Antibody variants against a response regulator receiver protein

The target is a response regulator receiver protein from the Rhizobium/Agrobacterium group.

Target sequence: MEKNNQNLFSGMRVLIVEDEYFLADETRRRLQDLGATVVGPAAKVSRALDLIAREHIDAAIIDVYLGDELAFAVADELEERGISFVFATGYDPSSMPGKYKRFALCVKPIELERVAVALSLCRPD

Starting antibody Fv, numbered sequentially along each chain: VH: EVQLVESGGGLVQPGGSLRLSCAASGFTLSKYYMNWVRQAPGKGLEWVGQIQNKLNLSTTHYAESVKGRFTISRDDSKNSLYLQMNSLKTEDTAVYYCAREDQRPDNRIYWGQGTTVTVSS VL: DIVMTQTPLSLSVTPGQPASISCKSSQSRFKDYFKKYLNWVLQKPGQSPQRLIYEASNRDSGVPDRFSGSGSGTDFTLKISRVEAEDVGVYYCMQDWSLLTFGQGTKLEIK

Here is the predicted structure of the unmutated complex.
Amino acid sequence: MEKNNQNLFSGMRVLIVEDEYFLADETRRRLQDLGATVVGPAAKVSRALDLIAREHIDAAIIDVYLGDELAFAVADELEERGISFVFATGYDPSSMPGKYKRFALCVKPIELERVAVALSLCRPD
Amino acid sequence: EVQLVESGGGLVQPGGSLRLSCAASGFTLSKYYMNWVRQAPGKGLEWVGQIQNKLNLSTTHYAESVKGRFTISRDDSKNSLYLQMNSLKTEDTAVYYCAREDQRPDNRIYWGQGTTVTVSS
Amino acid sequence: DIVMTQTPLSLSVTPGQPASISCKSSQSRFKDYFKKYLNWVLQKPGQSPQRLIYEASNRDSGVPDRFSGSGSGTDFTLKISRVEAEDVGVYYCMQDWSLLTFGQGTKLEIK
Repeated sequence: MEKNNQNLFSGMRVLIVEDEYFLADETRRRLQDLGATVVGPAAKVSRALDLIAREHIDAAIIDVYLGDELAFAVADELEERGISFVFATGYDPSSMPGKYKRFALCVKPIELERVAVALSLCRPD
Repeated sequence: EVQLVESGGGLVQPGGSLRLSCAASGFTLSKYYMNWVRQAPGKGLEWVGQIQNKLNLSTTHYAESVKGRFTISRDDSKNSLYLQMNSLKTEDTAVYYCAREDQRPDNRIYWGQGTTVTVSS
Repeated sequence: DIVMTQTPLSLSVTPGQPASISCKSSQSRFKDYFKKYLNWVLQKPGQSPQRLIYEASNRDSGVPDRFSGSGSGTDFTLKISRVEAEDVGVYYCMQDWSLLTFGQGTKLEIK
């Protein structure tokens, strides 16, 4: 646990999009410990899009690879709605497809402090 | 308007070193992925390397042909990109371009005019 | 690394005649997404490269409508319906899915 991080996500509703059950559950618990309300987790693009349409979401952590599909449609919808997000992946960032390179990419295992910083940088005002 | 201007090319002997510069104007360089691309005389375009935006920790990647010899860096205060080339070989002879990848807010790729590096005895 | 293979490597065309250039990508995983990252670039003699087509089929600003791109999966085509003298140069397919890689180039000349 990082020092001074206990309320890092306090009051935020955070969507998790991750197809690996154990990782999704672990990330949910860690976010809850940091004060977040978790939306999802969602294991598929279709479920994630449904949650985005129905729920209030302040930020998202989305895995680039969801089994045999890519999460870029989820990223597009989040951006259209002005919802900040970070990508997570096991891949080297150099493999990130071109048009999505302006978004933060966190290599797994996810460091939630890194995510929090990236979300602040993705919401300049 | 967006502009990229390369400089620093010249004649150098094999084994020598050279540093290329790319001055950017009209956009904040550190918000974009930037690339170096080269073209040997009479040959096609060859990707040399990339530096990622500051958000993604300015991580660099290189073509195998230059890895260990070339280093890309960026100076945010000068809005400038650099290519340090060491242990130069005759096959590094080329025109070198800096290029900005397209990404929002505009979907345009921008190229500089190029700077010529000649490696010969 | 993604390899982009162009055919032909050279074309000699009578003005007013059509031209066609093919590009094949080695990227087979997630190929249904690849067209979003497929570009065509023209380098006219003595000039820097300039993009013509992005996302396989969209013309960049100022590109004449005689240029068209098509394709999906791993196979892509650039067509020029009527070649004009100003179209002389080297045409590259380029992917920006992972880093940048270029095809070998197709040199277009006027016969």

All structures are computed, and each change in binding reflects how a structure prediction model rates the variant's interface, not a measurement.

The first trial changes heavy-chain leucine 55, in CDR-H2, to tyrosine, and predicted binding is much weaker. The leucine rests against target Phe103, Ala104 and Leu121, while its backbone hydrogen-bonds to target Arg114. The variant cannot be placed reliably on the target, perhaps because this nonpolar patch accommodates a large, hydroxyl-bearing ring poorly. The starting design remains the incumbent, the best design so far.

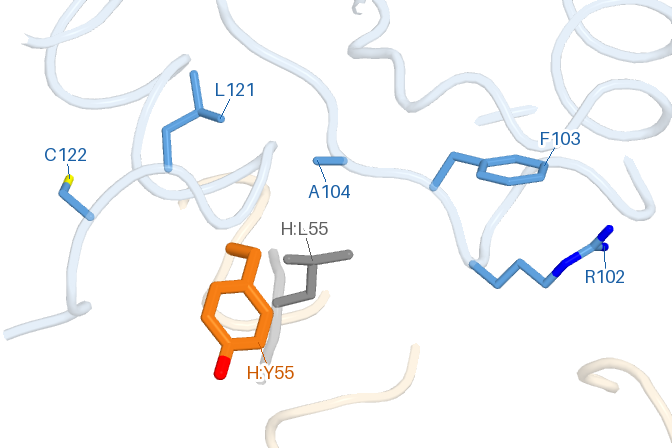
Heavy-chain leucine 55 to tyrosine beside target Phe103, Ala104 and Leu121, with the old side chain gray, the new one orange and target residues blue. Throughout, dashed lines are the polar contacts of just the one model drawn; a bond that most other predictions lack is treated as absent in the text.

In CDR-H3, heavy-chain arginine 104 to tyrosine leaves predicted binding about the same. The arginine forms a salt bridge with target Glu79 but lies near the positive charge of target Arg102. Tyrosine instead lies against target Lys99 and Arg102 and makes a backbone hydrogen bond with target Gly98. Losing an attraction and a repulsion together may roughly cancel out, and the replacement is not kept.

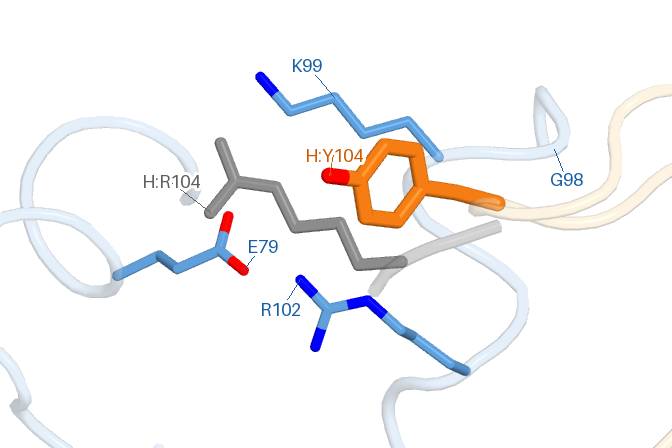
Heavy-chain arginine 104 to tyrosine, with target Glu79, Gly98, Lys99 and Arg102.

Changing heavy-chain glutamate 101 to arginine, in the same loop, is expected to hurt greatly. The glutamate makes a salt bridge with target Lys101, so the replacement probably sets one positive charge against another. No dependable model of the complex results, and the glutamate stays.

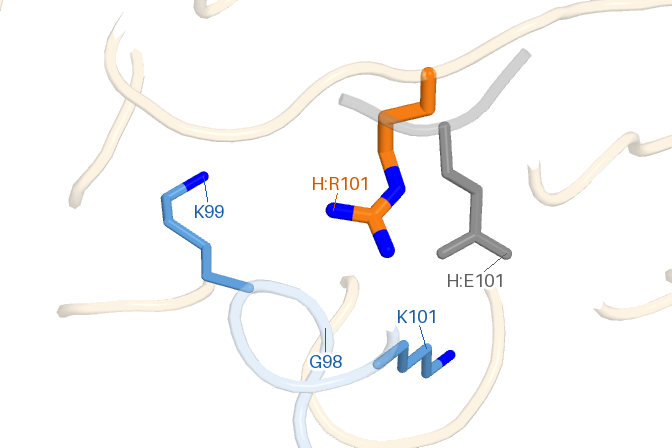
Heavy-chain glutamate 101 to arginine, overlaid on the earlier design's pose, with target Gly98, Lys99 and Lys101.

The fourth trial pairs heavy-chain tyrosine 33 to tryptophan (CDR-H1) with heavy-chain aspartate 102 to asparagine (CDR-H3), and predicted binding is essentially unchanged. Tryptophan preserves the tyrosine's packing on target Lys101 and its hydrogen bond to that residue's backbone, and also reaches target Met96. Heavy-chain Glu101 gains packing on the same lysine, but the neutral asparagine gives up the aspartate's salt bridge with target Lys99. The separate effects cannot be told apart, and neither replacement is retained.

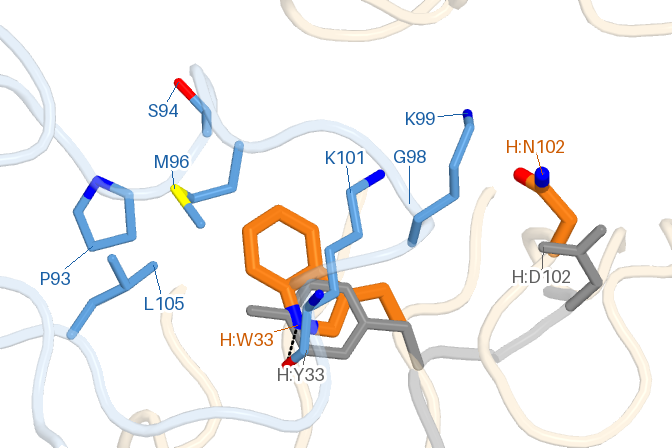
Heavy-chain tyrosine 33 to tryptophan and aspartate 102 to asparagine, with target Met96, Lys99 and Lys101.

With light-chain tryptophan 97 to leucine, in CDR-L3, predicted binding is far weaker. The tryptophan covers target Leu70 and Pro97, and its backbone hydrogen-bonds to that of target Gly98. The variant's placement is uncertain, but leucine is plausibly too small to span the same nonpolar surface. The incumbent stands.

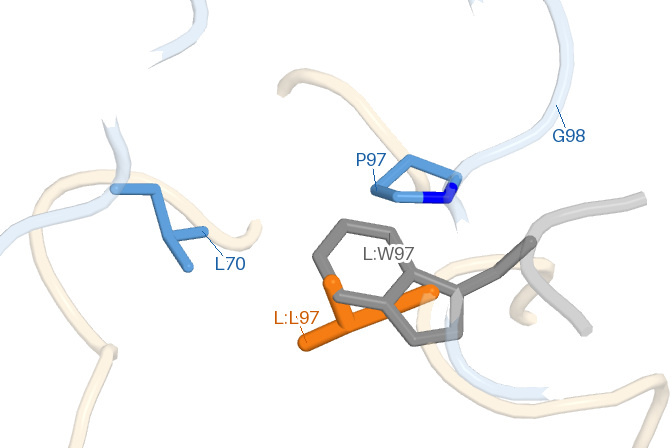
Light-chain tryptophan 97 to leucine, with target Leu70, Pro97 and Gly98.

At the next position, light-chain serine 98 to glycine is expected to help. Serine hydrogen-bonds to the backbone of target Ser94, whereas glycine uses its own backbone to bond with target Lys101 and the backbone of target Met96. Light-chain Leu99 now meets target Ser94, heavy-chain Glu101 packs against target Lys101, and the backbone of heavy-chain Gln103 bonds to target Arg102. Small and flexible, glycine may let the loop settle closer. This variant becomes the incumbent.

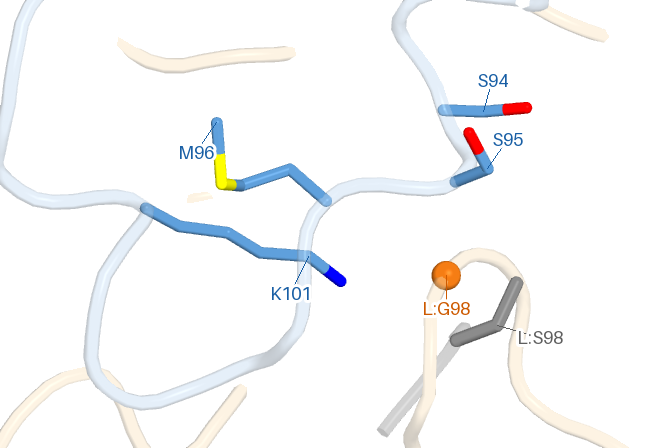
Light-chain serine 98 to glycine, with target Ser94, Met96 and Lys101.

The seventh trial takes heavy-chain asparagine 56, in CDR-H2, to serine, and predicted binding is much weaker. The asparagine's amide hydrogen-bonds to the target backbone at Phe103 and Leu105, a span that the shorter serine probably cannot bridge. The variant has no trustworthy bound arrangement and is set aside.

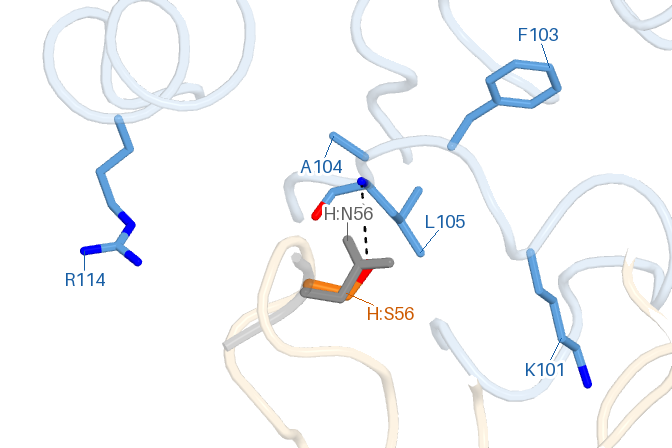
Heavy-chain asparagine 56 to serine, with target Lys101, Phe103 and Leu105.

Light-chain phenylalanine 30 to methionine, in CDR-L1, is expected to make little difference. The ring contacts target Tyr65, Asp68, Glu69 and Leu70. Methionine keeps only Tyr65 and Leu70, while light-chain Trp97 gains a hydrogen bond to the backbone of target Ser95. Contact with the acidic residues appears dispensable, and the incumbent is unchanged.

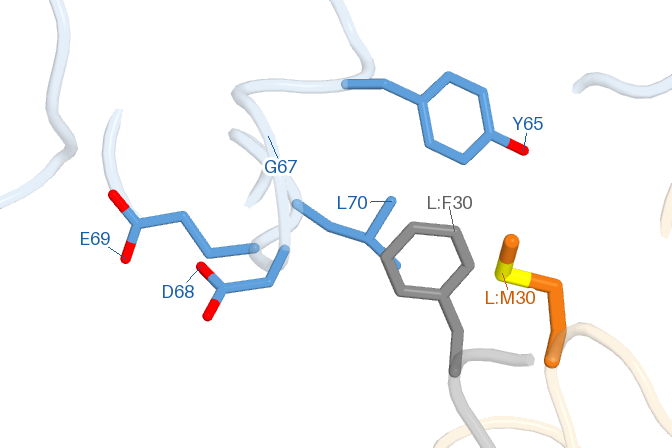
Light-chain phenylalanine 30 to methionine, with target Tyr65, Asp68, Glu69 and Leu70.

The ninth trial applies heavy-chain arginine 104 to tyrosine to the current incumbent, and predicted binding is weaker. Both side chains lie against target Arg102, and tyrosine removes the pairing of like charges. However, hydrogen bonds disappear between heavy-chain Gln103 and target Arg102, light-chain Arg29 and target Tyr91, and light-chain Gly98 and target Met96. The ring may disturb the fit that accompanies light-chain Gly98, which would explain why a previously neutral replacement now carries a cost. Arginine is kept.

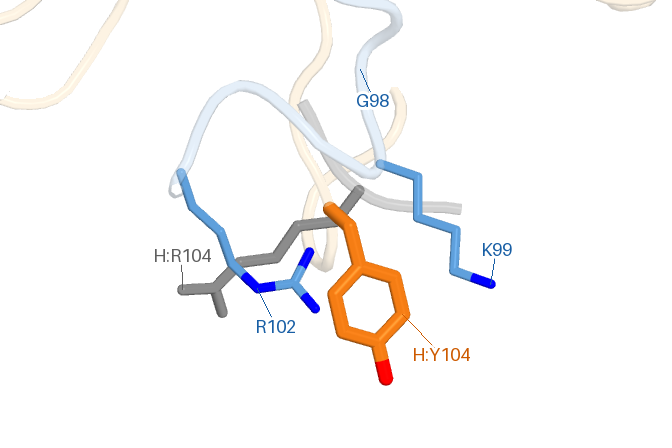
Heavy-chain arginine 104 to tyrosine, with target Gly98, Lys99 and Arg102.

In CDR-H2, heavy-chain asparagine 53 to valine is expected to hurt severely. The asparagine hydrogen-bonds to the backbone of target Lys101, which valine's nonpolar side chain cannot do. That loss may be why the complex is no longer modelled with confidence. The replacement is dropped.

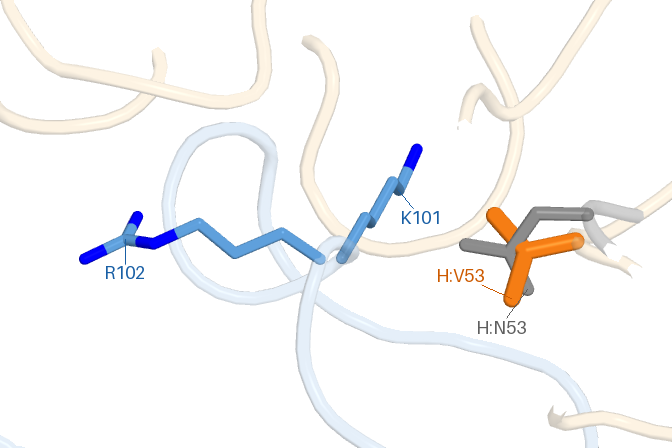
Heavy-chain asparagine 53 to valine, with target Lys101 and Arg102.

The eleventh trial, heavy-chain leucine 55 to glutamate, gives far weaker predicted binding. In the incumbent, leucine sits on target Phe103 and Ala104, where a carboxylate would probably shed water without adequate compensation. As with tyrosine, no reliable placement emerges, suggesting that the site prefers a moderately sized, wholly nonpolar side chain. Leucine stays.

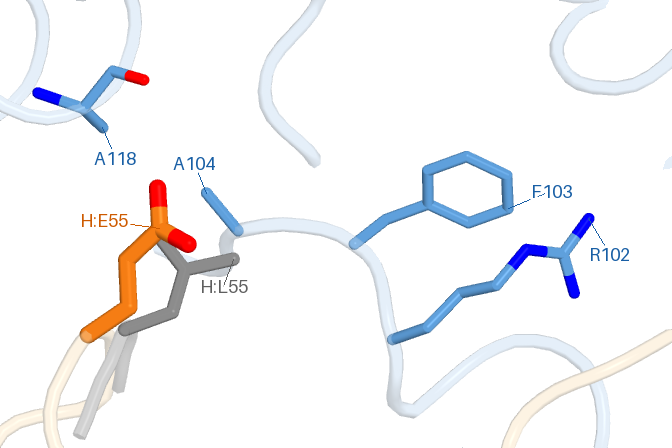
Heavy-chain leucine 55 to glutamate, with target Arg102, Phe103 and Ala104.

The twelfth trial combines heavy-chain glutamine 52 to valine, in CDR-H2, with light-chain phenylalanine 30 to leucine, and predicted binding is stronger. Glutamine only grazes target Pro93 and Ser94, whereas valine packs against the proline. Heavy-chain Tyr33 and Asn56 also close on that proline, the tyrosine hydrogen-bonding to its backbone. Of the phenylalanine's partners, leucine retains only target Leu70, and light-chain Arg29 and Leu99 lose their respective contacts with target Tyr91 and Ser94. Both replacements enter the incumbent, though this trial alone cannot apportion the gain.

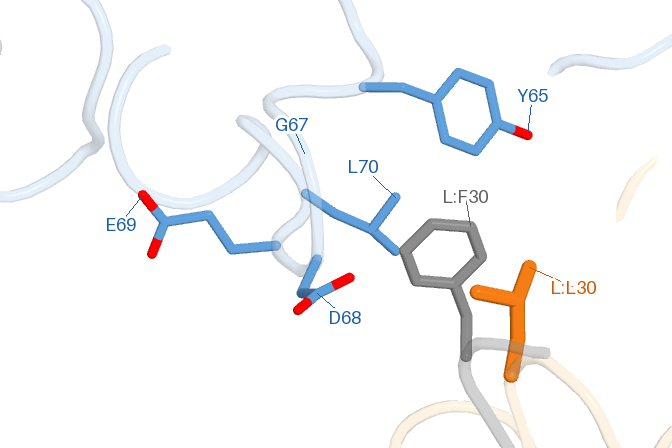
Light-chain phenylalanine 30 to leucine, with target Tyr65, Asp68, Glu69 and Leu70.

Reverting light-chain leucine 30 to phenylalanine leaves predicted binding about level. The ring regains target Tyr65, Asp68 and Glu69, and light-chain Lys36 no longer lies near the like charge of target Lys99, but light-chain Trp97 loses target Phe72. The incumbent keeps leucine. Since the preceding gain survives this reversion, it most likely belongs to heavy-chain Val52, whose compact hydrocarbon side chain suits a proline ring.

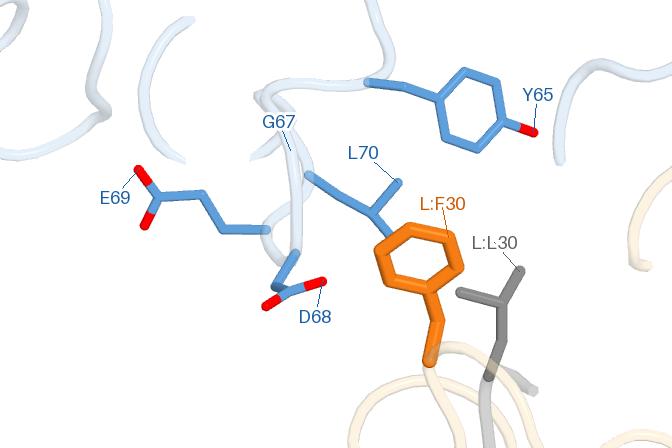
Light-chain leucine 30 to phenylalanine, with target Tyr65, Asp68, Glu69 and Leu70.

Shortening heavy-chain glutamate 101 to aspartate is expected to hurt. Either acid packs against target Lys101 and forms the salt bridge, and the only contact lost is between heavy-chain Asn107 and target Gly98. The contacts do not fully explain the result, although the shorter reach may shift CDR-H3. Glutamate is retained.

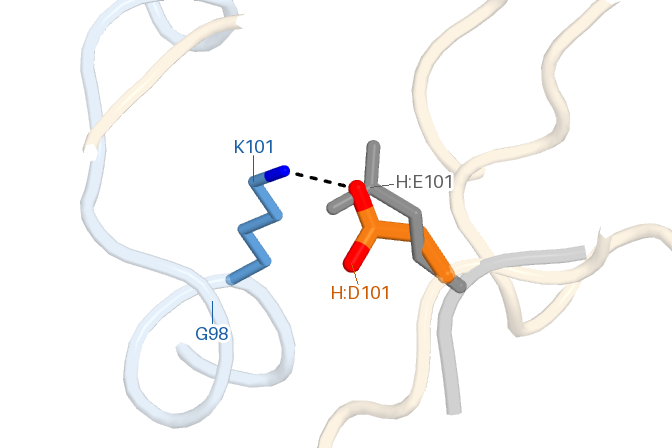
Heavy-chain glutamate 101 to aspartate, with target Gly98 and Lys101.

With heavy-chain glutamine 103 to glycine, also in CDR-H3, predicted binding is stronger. Glutamine lies against target Lys101 and Arg102, and its backbone hydrogen-bonds to that arginine. Glycine gives up the packing but keeps the bond and adds one to the arginine's backbone. The close approach of light-chain Lys36 to target Lys99 also disappears. Removing the side chain plausibly lets the main chains pair, and this variant becomes the incumbent.

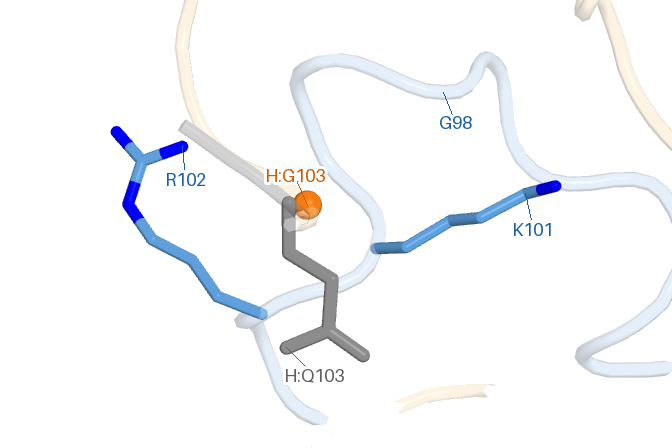
Heavy-chain glutamine 103 to glycine, with target Gly98, Lys101 and Arg102.

On this background, light-chain leucine 30 to phenylalanine is expected neither to help nor to hurt appreciably. Leucine now only brushes target Leu70, while phenylalanine reaches target Tyr65, Asp68, Glu69 and Leu70. The added contact may be offset, since light-chain Trp97 loses target Phe72 and light-chain Gly98 loses its backbone bond to target Met96. Leucine remains.

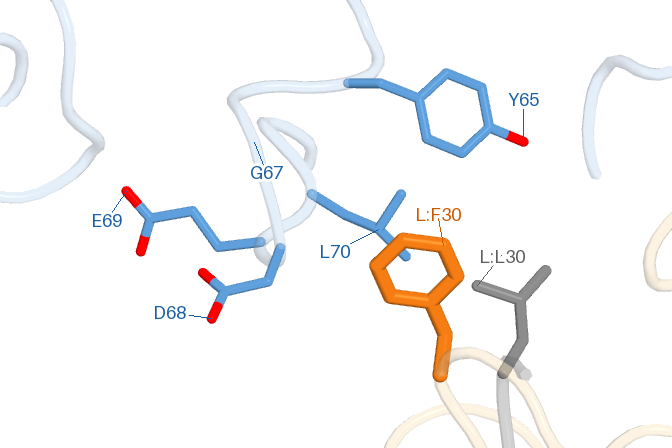
Light-chain leucine 30 to phenylalanine, beside target Tyr65, Asp68, Glu69 and Leu70.

The best design overall carries heavy-chain glutamine 52 to valine and glutamine 103 to glycine, with light-chain phenylalanine 30 to leucine and serine 98 to glycine. Its predicted binding is far stronger than that of the starting design, and its interface is modelled with confidence.

Final sequence: VH: EVQLVESGGGLVQPGGSLRLSCAASGFTLSKYYMNWVRQAPGKGLEWVGQIVNKLNLSTTHYAESVKGRFTISRDDSKNSLYLQMNSLKTEDTAVYYCAREDGRPDNRIYWGQGTTVTVSS VL: DIVMTQTPLSLSVTPGQPASISCKSSQSRLKDYFKKYLNWVLQKPGQSPQRLIYEASNRDSGVPDRFSGSGSGTDFTLKISRVEAEDVGVYYCMQDWGLLTFGQGTKLEIK

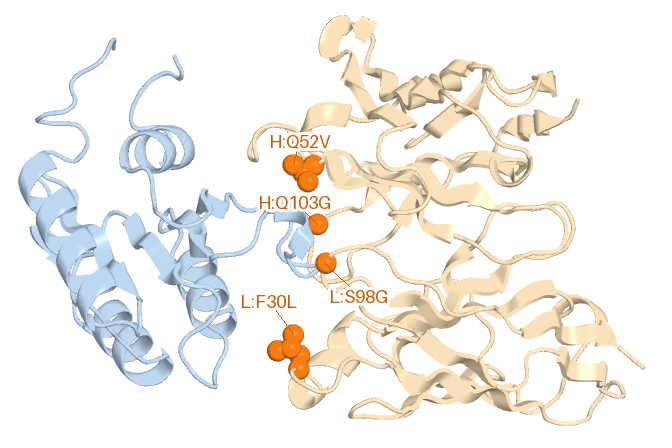
The final complex, with the target pale blue, the binder pale orange and side chains that differ from the start as orange spheres.

The predictions favor a binder that follows the target from Pro93 to Leu105, a stretch that is largely loop, and hydrogen-bonds to its exposed backbone. Heavy-chain Asn53 and Asn56 do so through their amides, while glycines at heavy-chain 103 and light-chain 98 pair main chain with main chain. Target Lys101 is best met by an acid at heavy-chain 101, with glutamate preferred to aspartate.

Around these polar contacts, the predictions favor nonpolar side chains sized to their patches: valine at heavy-chain 52 for target Pro93, leucine at heavy-chain 55 for target Phe103 and Ala104, and tryptophan at light-chain 97 for target Leu70, Phe72 and Pro97. Light-chain 30 is permissive, accepting phenylalanine, methionine or leucine. The changes to avoid, all expected to weaken binding, are a positive charge facing target Lys101, tyrosine or glutamate at heavy-chain 55, loss of the amide at heavy-chain 53 or 56, shrinking light-chain Trp97 to leucine, and tyrosine at heavy-chain 104 once light-chain Gly98 is present.